The target was the surface composition regulator from Enterobacteriaceae.

Target sequence: MELPNAQSVNDFDFLARSFARMESEGLPVDLTAITGNMPEELRKWFCRRYVQYCKHEIKNENEVTF

Starting nanobody, numbered sequentially along the chain: QVQLQESGGGLVQAGGSLRLSCAASGTISSISVMGWYRQAPGKERELVASIVARSWIIYADSVKGRFTISRDNAKNTVYLQMNSLKPEDTAVYYCAVDDDGSGVFTGEPDYWGQGTQVTVSS

Computed backbone of the complex, before any changes:
Amino acid sequence: MELPNAQSVNDFDFLARSFARMESEGLPVDLTAITGNMPEELRKWFCRRYVQYCKHEIKNENEVTF
Amino acid sequence: QVQLQESGGGLVQAGGSLRLSCAASGTISSISVMGWYRQAPGKERELVASIVARSWIIYADSVKGRFTISRDNAKNTVYLQMNSLKPEDTAVYYCAVDDDGSGVFTGEPDYWGQGTQVTVSS
């Protein structure tokens, strides 16, 4: 099963960044529905992007006083 | 500096259950990836389950519906509940932690546990 209209790496990269921002803000994040039907190679790539964004978003917020 | 201590392996009959634990010590980011791999004799090590950051859980297709990964942040411990065990699940199970997430799916996480043997008899 594929995401609607999402056929490019840019669309998945945007999703990874968007969910990582939500996690950095302490919001609950559940990616199972989005990722559970991805081909394995896409899922691995998406996971790496998501964690990269999670780590980047949290460090930037911690280093920048709100 | 992360040290991993696995426990809970053993011998169990087919259809049975085991719960693996992996206690992590040291400094672990709240966004780290924690997971479980296994390696059966004569086979390559494969990912079984992972928790990405705090909320995203990934399973290998061969264990979906039977295994459950969970995490206790207060104890820095990840668990693998293994139900409906089959002889094909026999392997050494390794806990793995990856601080930036890039290595868990490639089989090159930052830290490995020592492994715990799970043997499922028919």

Every structure and binding effect described here was predicted by computation, not measured.

The first mutant carried I58R in CDR2, where the binder's isoleucine had only grazed target Arg43. The mutation was predicted to make the nanobody a looser binder than the starting design, which remained the current lead. The mutant had no reliable pose, but a positive charge placed beside a target arginine may have been repelled.

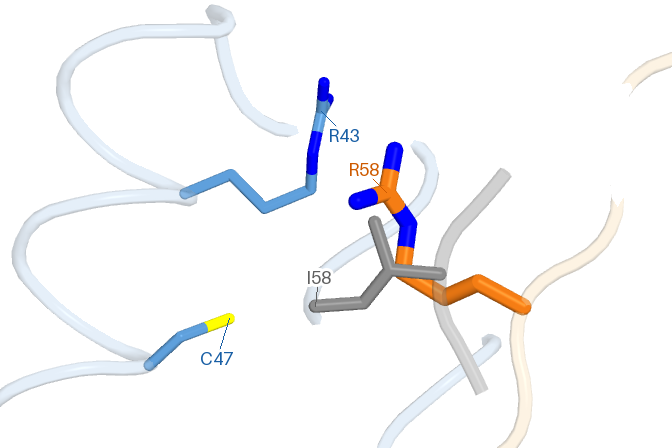
The I58R site with target Arg43 and Cys47, showing the old side chain in gray, the new one in orange and target residues in blue. Dashes in these pictures mark polar contacts in a single prediction; some don't hold up in repeat predictions, and the text doesn't count them.

V33L, S55Y and W56M were made together. Binder Val33 had brushed target Val51, and Ser55 had hydrogen-bonded to target Glu23 and the backbone of Val29. Binder Trp56 had packed against target Leu31, Thr35, Phe46, Cys47 and Tyr50, with a hydrogen bond to Thr35. With these mutations, the modelled association deteriorated sharply. The binder could not be placed with confidence. Losing the broad indole ring or crowding the serine's site could each explain this, though neither was tested alone.

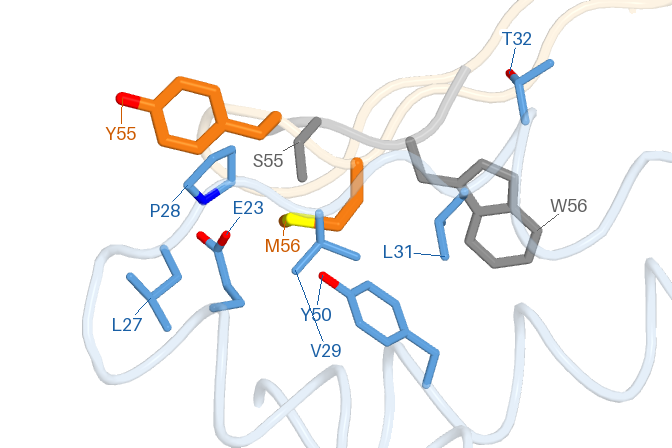
W56M and S55Y with target Glu23, Leu27, Pro28, Val29, Leu31, Thr32 and Tyr50.

The next mutant combined I31L, R54H and T106W. Binder Ile31 in CDR1 had rested on target Cys54, Lys55 and Ile58. Binder Arg54 in CDR2 had held target Glu23 through a salt bridge and backbone hydrogen bonds, while Thr106 in CDR3 had no steady partner. In silico, the combination greatly lowered affinity relative to the current lead. No dependable pose emerged. Histidine, being shorter and mostly uncharged, probably could not keep the salt bridge, but the other mutations may have contributed.

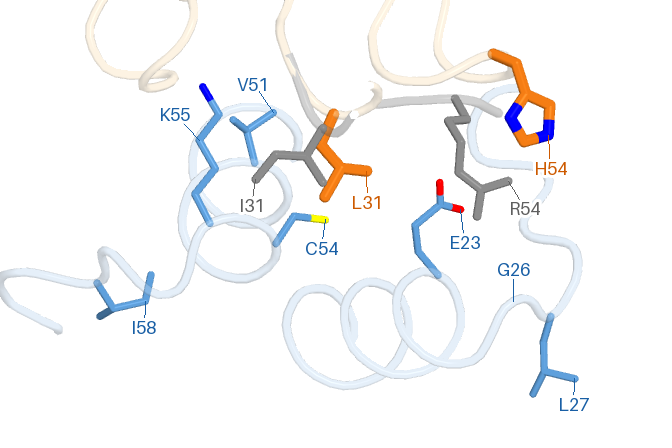
I31L and R54H with target Glu23, Gly26, Leu27, Val51, Cys54, Lys55 and Ile58.

I31E, D100E and G101P changed the same CDR1 isoleucine and two CDR3 residues. Binder Asp100 had lightly touched target Val51 and Lys55, and Gly101 had skimmed target Arg48 and Val51. Assessed against the target, this mutant showed a large predicted loss in affinity. Its pose was uncertain. A charge at a packing position and a proline restricting the loop were both plausible causes.

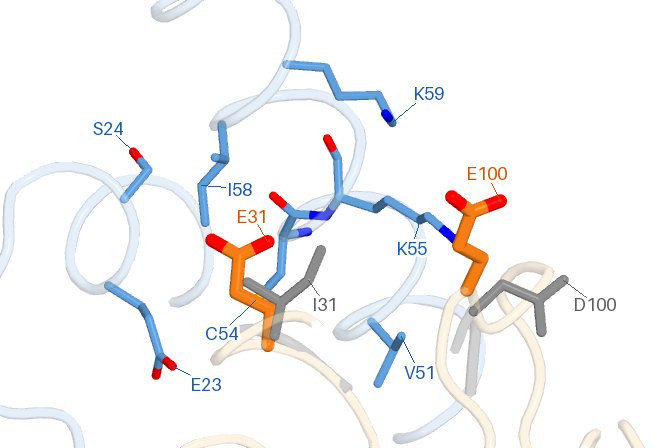
I31E and D100E, laid onto the earlier design's pose, with target Glu23, Ser24, Val51, Cys54, Lys55, Ile58 and Lys59.

R54K, I58T and G101L replaced the binder arginine paired with target Glu23, the isoleucine near target Arg43 and the glycine near target Arg48 and Val51. On the prediction, I judged this set a loser for binding by a wide margin, and the starting design stayed the current lead. There was no trustworthy pose to inspect. Lysine preserved the charge but may have missed arginine's hydrogen-bonding geometry, although its effect could not be separated from the others.

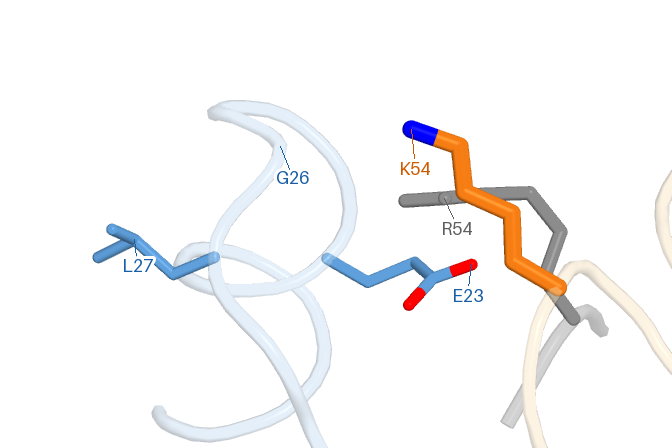
R54K with target Glu23, Gly26 and Leu27.

F105Y added a hydroxyl to a CDR3 phenylalanine that had lain against target Lys44 and Cys47. The mutant's affinity was estimated to be higher than that of the starting design, and it became the current lead. Tyr105 now packed against target Arg43. Binder Trp56 gained contact with target Asp30 and moved its hydrogen bond from Thr35 to Thr32. Binder Arg54 reached target Ile58 but lost its bond to the Glu23 backbone, and binder Val52 left target Cys47. The hydroxyl probably suited this polar stretch of helix while the ring preserved packing, though the gain may also have come from the wider rearrangement.

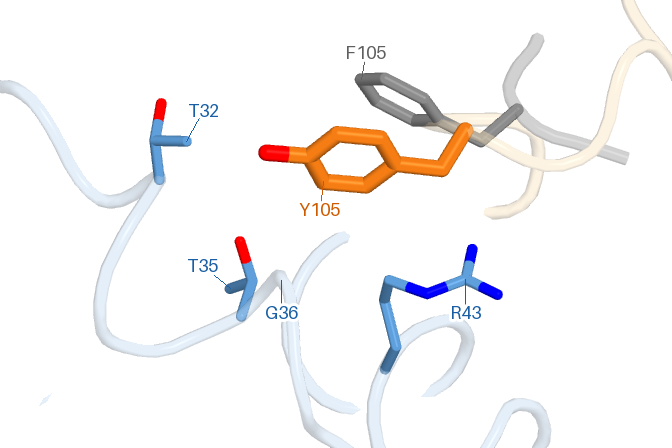
F105Y, with the old binder laid onto the new pose, beside target Thr32, Thr35, Gly36 and Arg43.

I58Q returned to binder Ile58, which in the current lead made glancing contact with target Thr32. By the computed result, it likely made the nanobody a much looser binder. No convincing pose was found. Since arginine had also fared poorly here, the isoleucine may have supported CDR2 in a way that long polar side chains could not. Its slight target contact did not explain the loss.

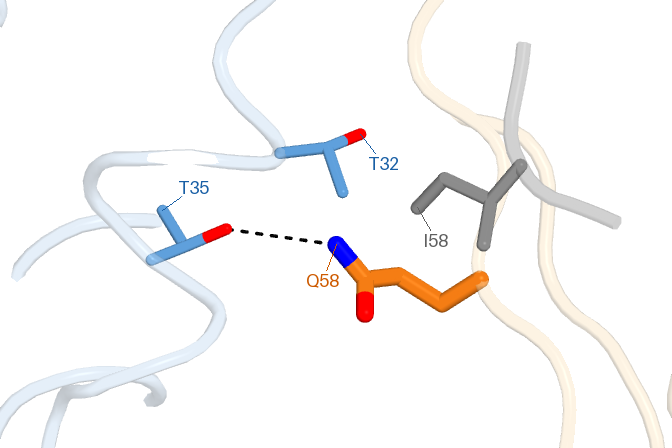
I58Q with target Thr32 and Thr35.

Y105D put an aspartate in place of the binder tyrosine that leaned on target Arg43. With this mutation, the predicted association seemed to weaken greatly. The complex could not be modelled reliably. An acid might have been expected to pair with arginine, but the position apparently needed the reach and packing surface of a ring, and the target's nearby Glu40 may have disfavored another negative charge.

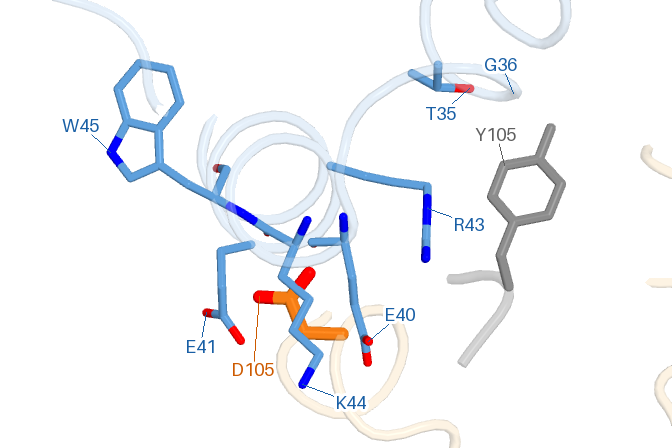
Y105D, laid onto the earlier design's pose, with target Thr35, Gly36, Glu40, Glu41, Arg43, Lys44 and Trp45.

A53R lengthened a CDR2 alanine that had only just reached target Glu23, Tyr50 and Cys54. In silico, it lowered affinity steeply, and the F105Y design remained the current lead. The mutant had no settled pose, so contacts offered no explanation. The long side chain may not have been accommodated in this sequence background.

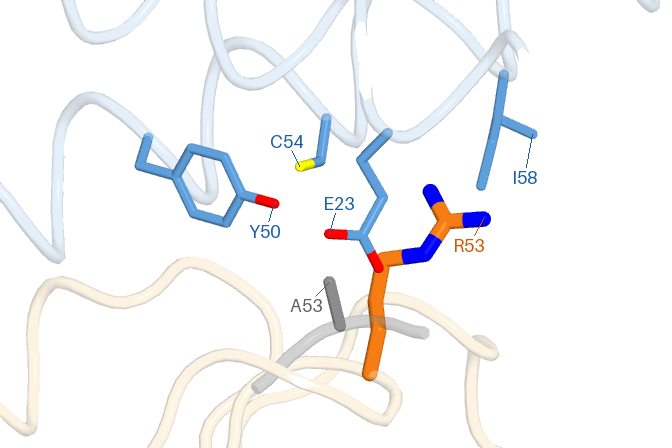
A53R with target Glu23, Tyr50, Cys54 and Ile58.

A53R was then combined with I28T and S102D. Binder Ala53 still sat at the edge of target Glu23, Tyr50 and Cys54, Ile28 in CDR1 had no steady contact, and Ser102 in CDR3 had grazed target Lys44 and Arg48. Evaluated against the target, the mutant gave a predicted gain in affinity, and all three mutations joined F105Y in the current lead. Arg53 lay along target Glu23, Tyr50, Val51 and Cys54 and formed a salt bridge with Glu23, while Asp102 formed one with target Arg48. Binder Ser32 settled against target Val51 as binder Ile31 lost its packing. Both new charges complemented the target, which plausibly helped. Since A53R alone had fared badly, its fit seemed to depend on one or both companions, and no single mutation could take the credit.

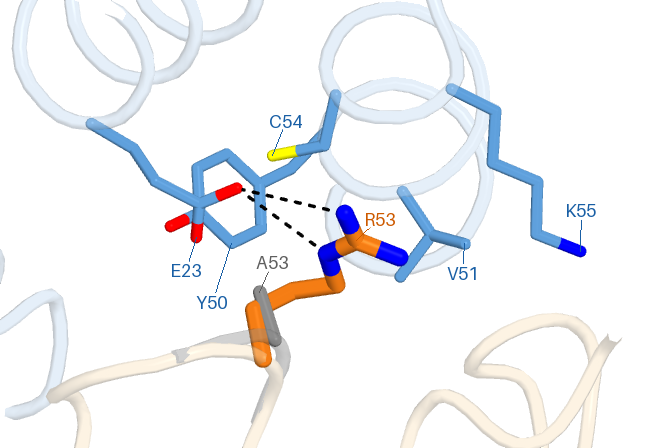
A53R with target Glu23, Tyr50, Val51, Cys54 and Lys55.

S30W, R53N and S55L came next. Binder Ser30 had brushed target Lys55, Arg53 had made the packing and salt bridge just described, and Ser55 had sat against target Pro28 while hydrogen-bonding to the Val29 backbone. I rated this mutant a heavy loser for predicted binding. It gave no reliable pose. Asparagine could not supply a salt bridge, nor leucine a side-chain hydrogen bond, so either could have undermined CDR2, and the added tryptophan could not be excluded as a cause.

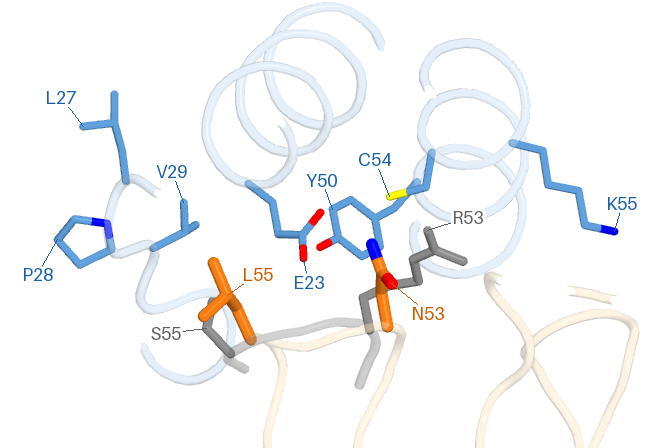
R53N and S55L with target Glu23, Leu27, Pro28, Val29, Tyr50, Cys54 and Lys55.

Another mutant joined R53N to S32G and W56L. Binder Arg53 had paired with target Glu23, and Ser32 had rested on target Val51. Binder Trp56 had packed against target Asp30, Leu31, Thr35, Cys47 and Tyr50, with a hydrogen bond to Thr32 and a backbone-to-backbone bond with Val29. Affinity was estimated to be far below that of the current lead. The binding mode was unresolved. Leucine probably covered much less of the patch between the target's loop and helices, although the tryptophan had again been replaced alongside other residues.

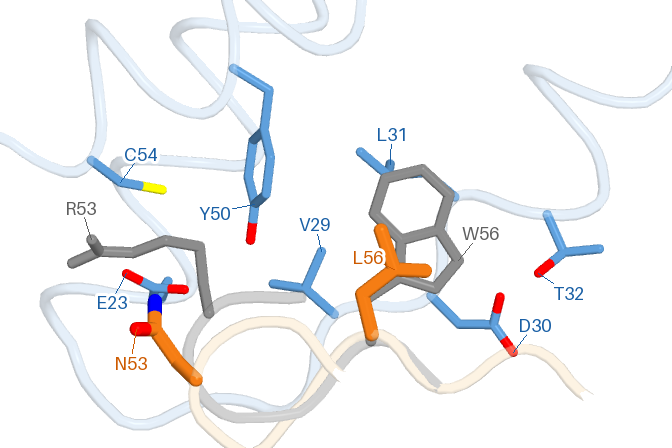
W56L and R53N, laid onto the earlier design's pose, with target Glu23, Val29, Asp30, Leu31, Thr32, Tyr50 and Cys54.

I57L moved the branch point of a CDR2 side chain that had lightly touched target Thr32. It was predicted to make the nanobody a far looser binder than the current lead. Leu57 kept that faint contact, but neighboring Trp56 lost its hydrogen bonds with target Val29 and Thr32 and its packing on Asp30, while gaining contact with Phe46. The beta-branched isoleucine may have held the backbone in the shape that seated the tryptophan.

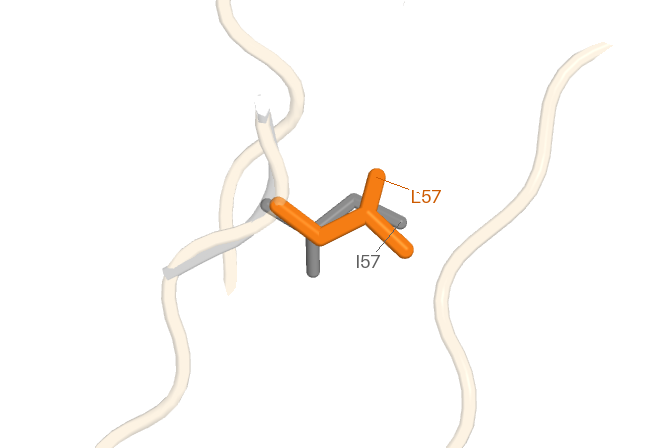
I57L, with the old binder laid onto the new pose and no target residue near enough to draw.

S55V, D99Y and D102Q altered three polar binder residues. Ser55 had contacted target Pro28 and the Val29 backbone, Asp99 had hydrogen-bonded through its backbone to target Lys55, and Asp102 had formed a salt bridge with target Arg48. With these mutations, the computed association deteriorated severely. No pose could be trusted. Removing the serine hydroxyl and withdrawing two acids from a basic helix face were both possible reasons.

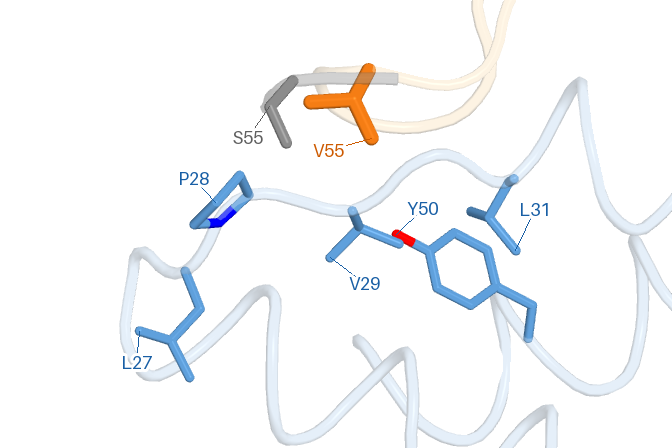
S55V with target Leu27, Pro28, Val29, Leu31 and Tyr50.

Y105W enlarged the binder ring that, in the current lead, packed against target Arg43 and hydrogen-bonded to Thr35. In silico, the mutation lowered affinity. Trp105 spread across target Arg43, Lys44 and Cys47 but lacked the Thr35 bond. Binder Ile57 gained a backbone hydrogen bond to target Thr32, whereas Trp56 again exchanged its links to target Val29, Asp30 and Thr32 for contact with Phe46. The broader packing apparently did not repay the lost hydroxyl and the disturbance to CDR2.

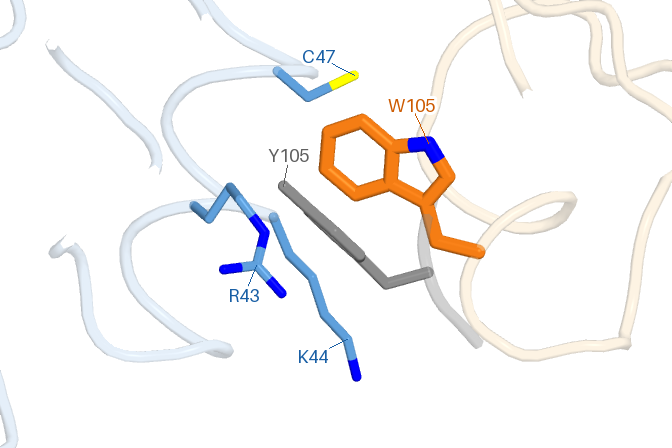
Y105W, with the old binder laid onto the new pose, beside target Arg43, Lys44 and Cys47.

P109L replaced a proline near the end of CDR3 that had no steady contact with the target. The mutant showed a large computed gain in affinity and became the current lead. Leu109 made no steady contact either, but new packing appeared between binder Trp56 and target Val29, binder Asp100 and target Arg48, and binder Tyr105 and target Thr35. The effect was presumably indirect, perhaps because releasing the proline's backbone constraint let CDR3 settle more closely.

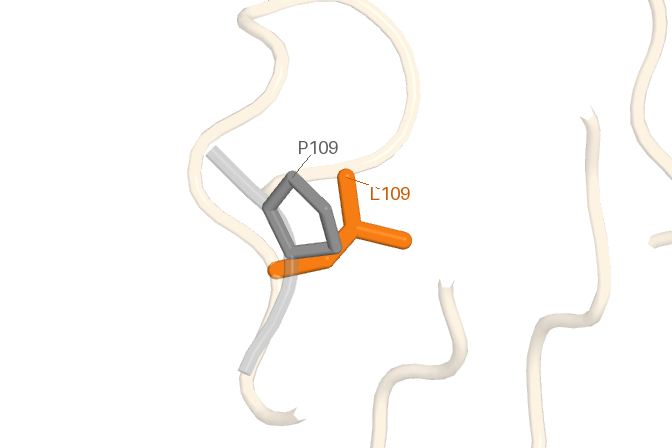
P109L, with no target residue near enough to draw.

D102W replaced the binder aspartate that lay against target Lys44 and formed a salt bridge with Arg48. Going by the prediction, I called it a loser for binding by a large margin. Trp102 kept the Lys44 contact without the salt bridge. Packing was also lost between binder Val52 and target Tyr50, binder Trp56 and target Val29, and binder Thr106 and target Lys44. These scattered losses suggested that the bulky ring had shifted the binder.

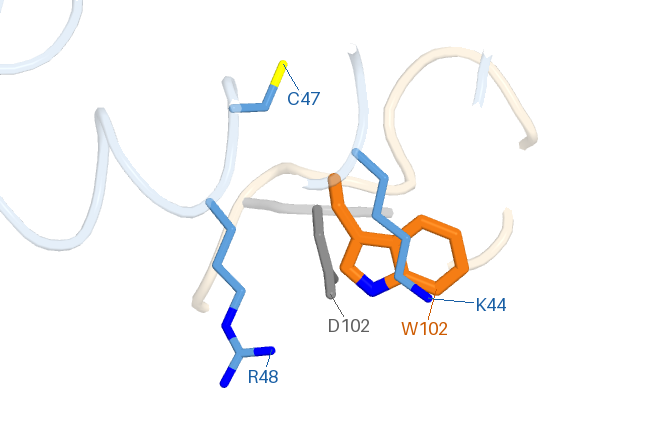
D102W with target Lys44, Cys47 and Arg48.

D102S restored the original serine in place of the same aspartate, the partner of target Lys44 and Arg48. Its affinity was estimated to be close to that of the current lead, which was kept. Ser102 still touched Lys44, but the salt bridge disappeared, and binder Trp56 lost its backbone bond with target Val29 and its packing on Thr32. The bridge thus seemed dispensable in this background, possibly because binder Asp100 also engaged Arg48. Tryptophan's penalty had more likely come from size than from the missing charge.

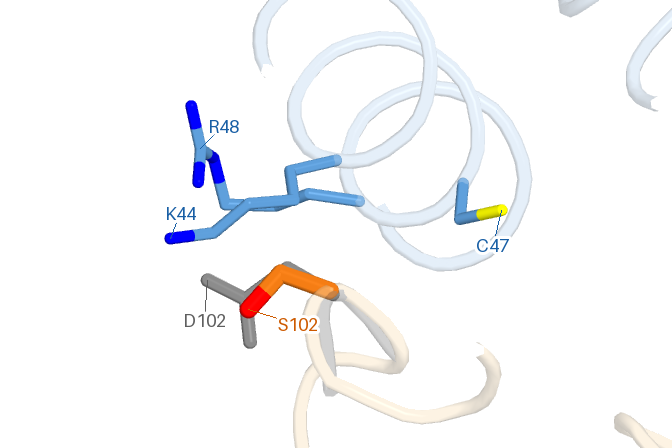
D102S with target Lys44, Cys47 and Arg48.

The best design overall carried I28T, A53R, S102D, F105Y and P109L. It had a confidently modelled interface and was predicted to bind far better than the starting nanobody.

Final sequence: QVQLQESGGGLVQAGGSLRLSCAASGTTSSISVMGWYRQAPGKERELVASIVRRSWIIYADSVKGRFTISRDNAKNTVYLQMNSLKPEDTAVYYCAVDDDGDGVYTGELDYWGQGTQVTVSS

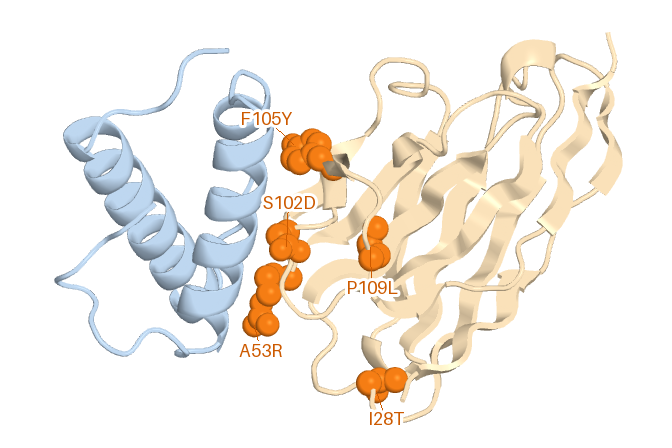
The whole final complex, with the target in pale blue, the binder in pale orange and the side chains that differ from the start as orange spheres.

The predictions favored a binder anchored through CDR2. Its Trp56 spanned target Val29 to Thr32, Thr35, Cys47 and Tyr50, and the small, polar Ser55 bonded to the target's Val29 backbone. Binder Arg53 and Arg54 engaged target Glu23, although Arg53 was favored only when it arrived with Thr28 and Asp102. Every mutant that altered binder positions 54 to 56 fared much worse, but each carried several mutations. Isoleucine was preferred at binder positions 57 and 58 despite making little contact.

In CDR3, the predictions favored tyrosine at 105, with its ring against target Arg43 and Cys47 and a hydrogen bond to Thr35, and leucine over proline at 109. The binder's acidic Asp99, Asp100, Asp102 and Glu108 complemented the target's basic face of Lys44, Arg48 and Lys55, though serine served about as well at 102. The changes to avoid on the binder were bulk at 102, an acid or a larger ring at 105, long polar side chains at 58, and even conservative substitutions that unseated Trp56.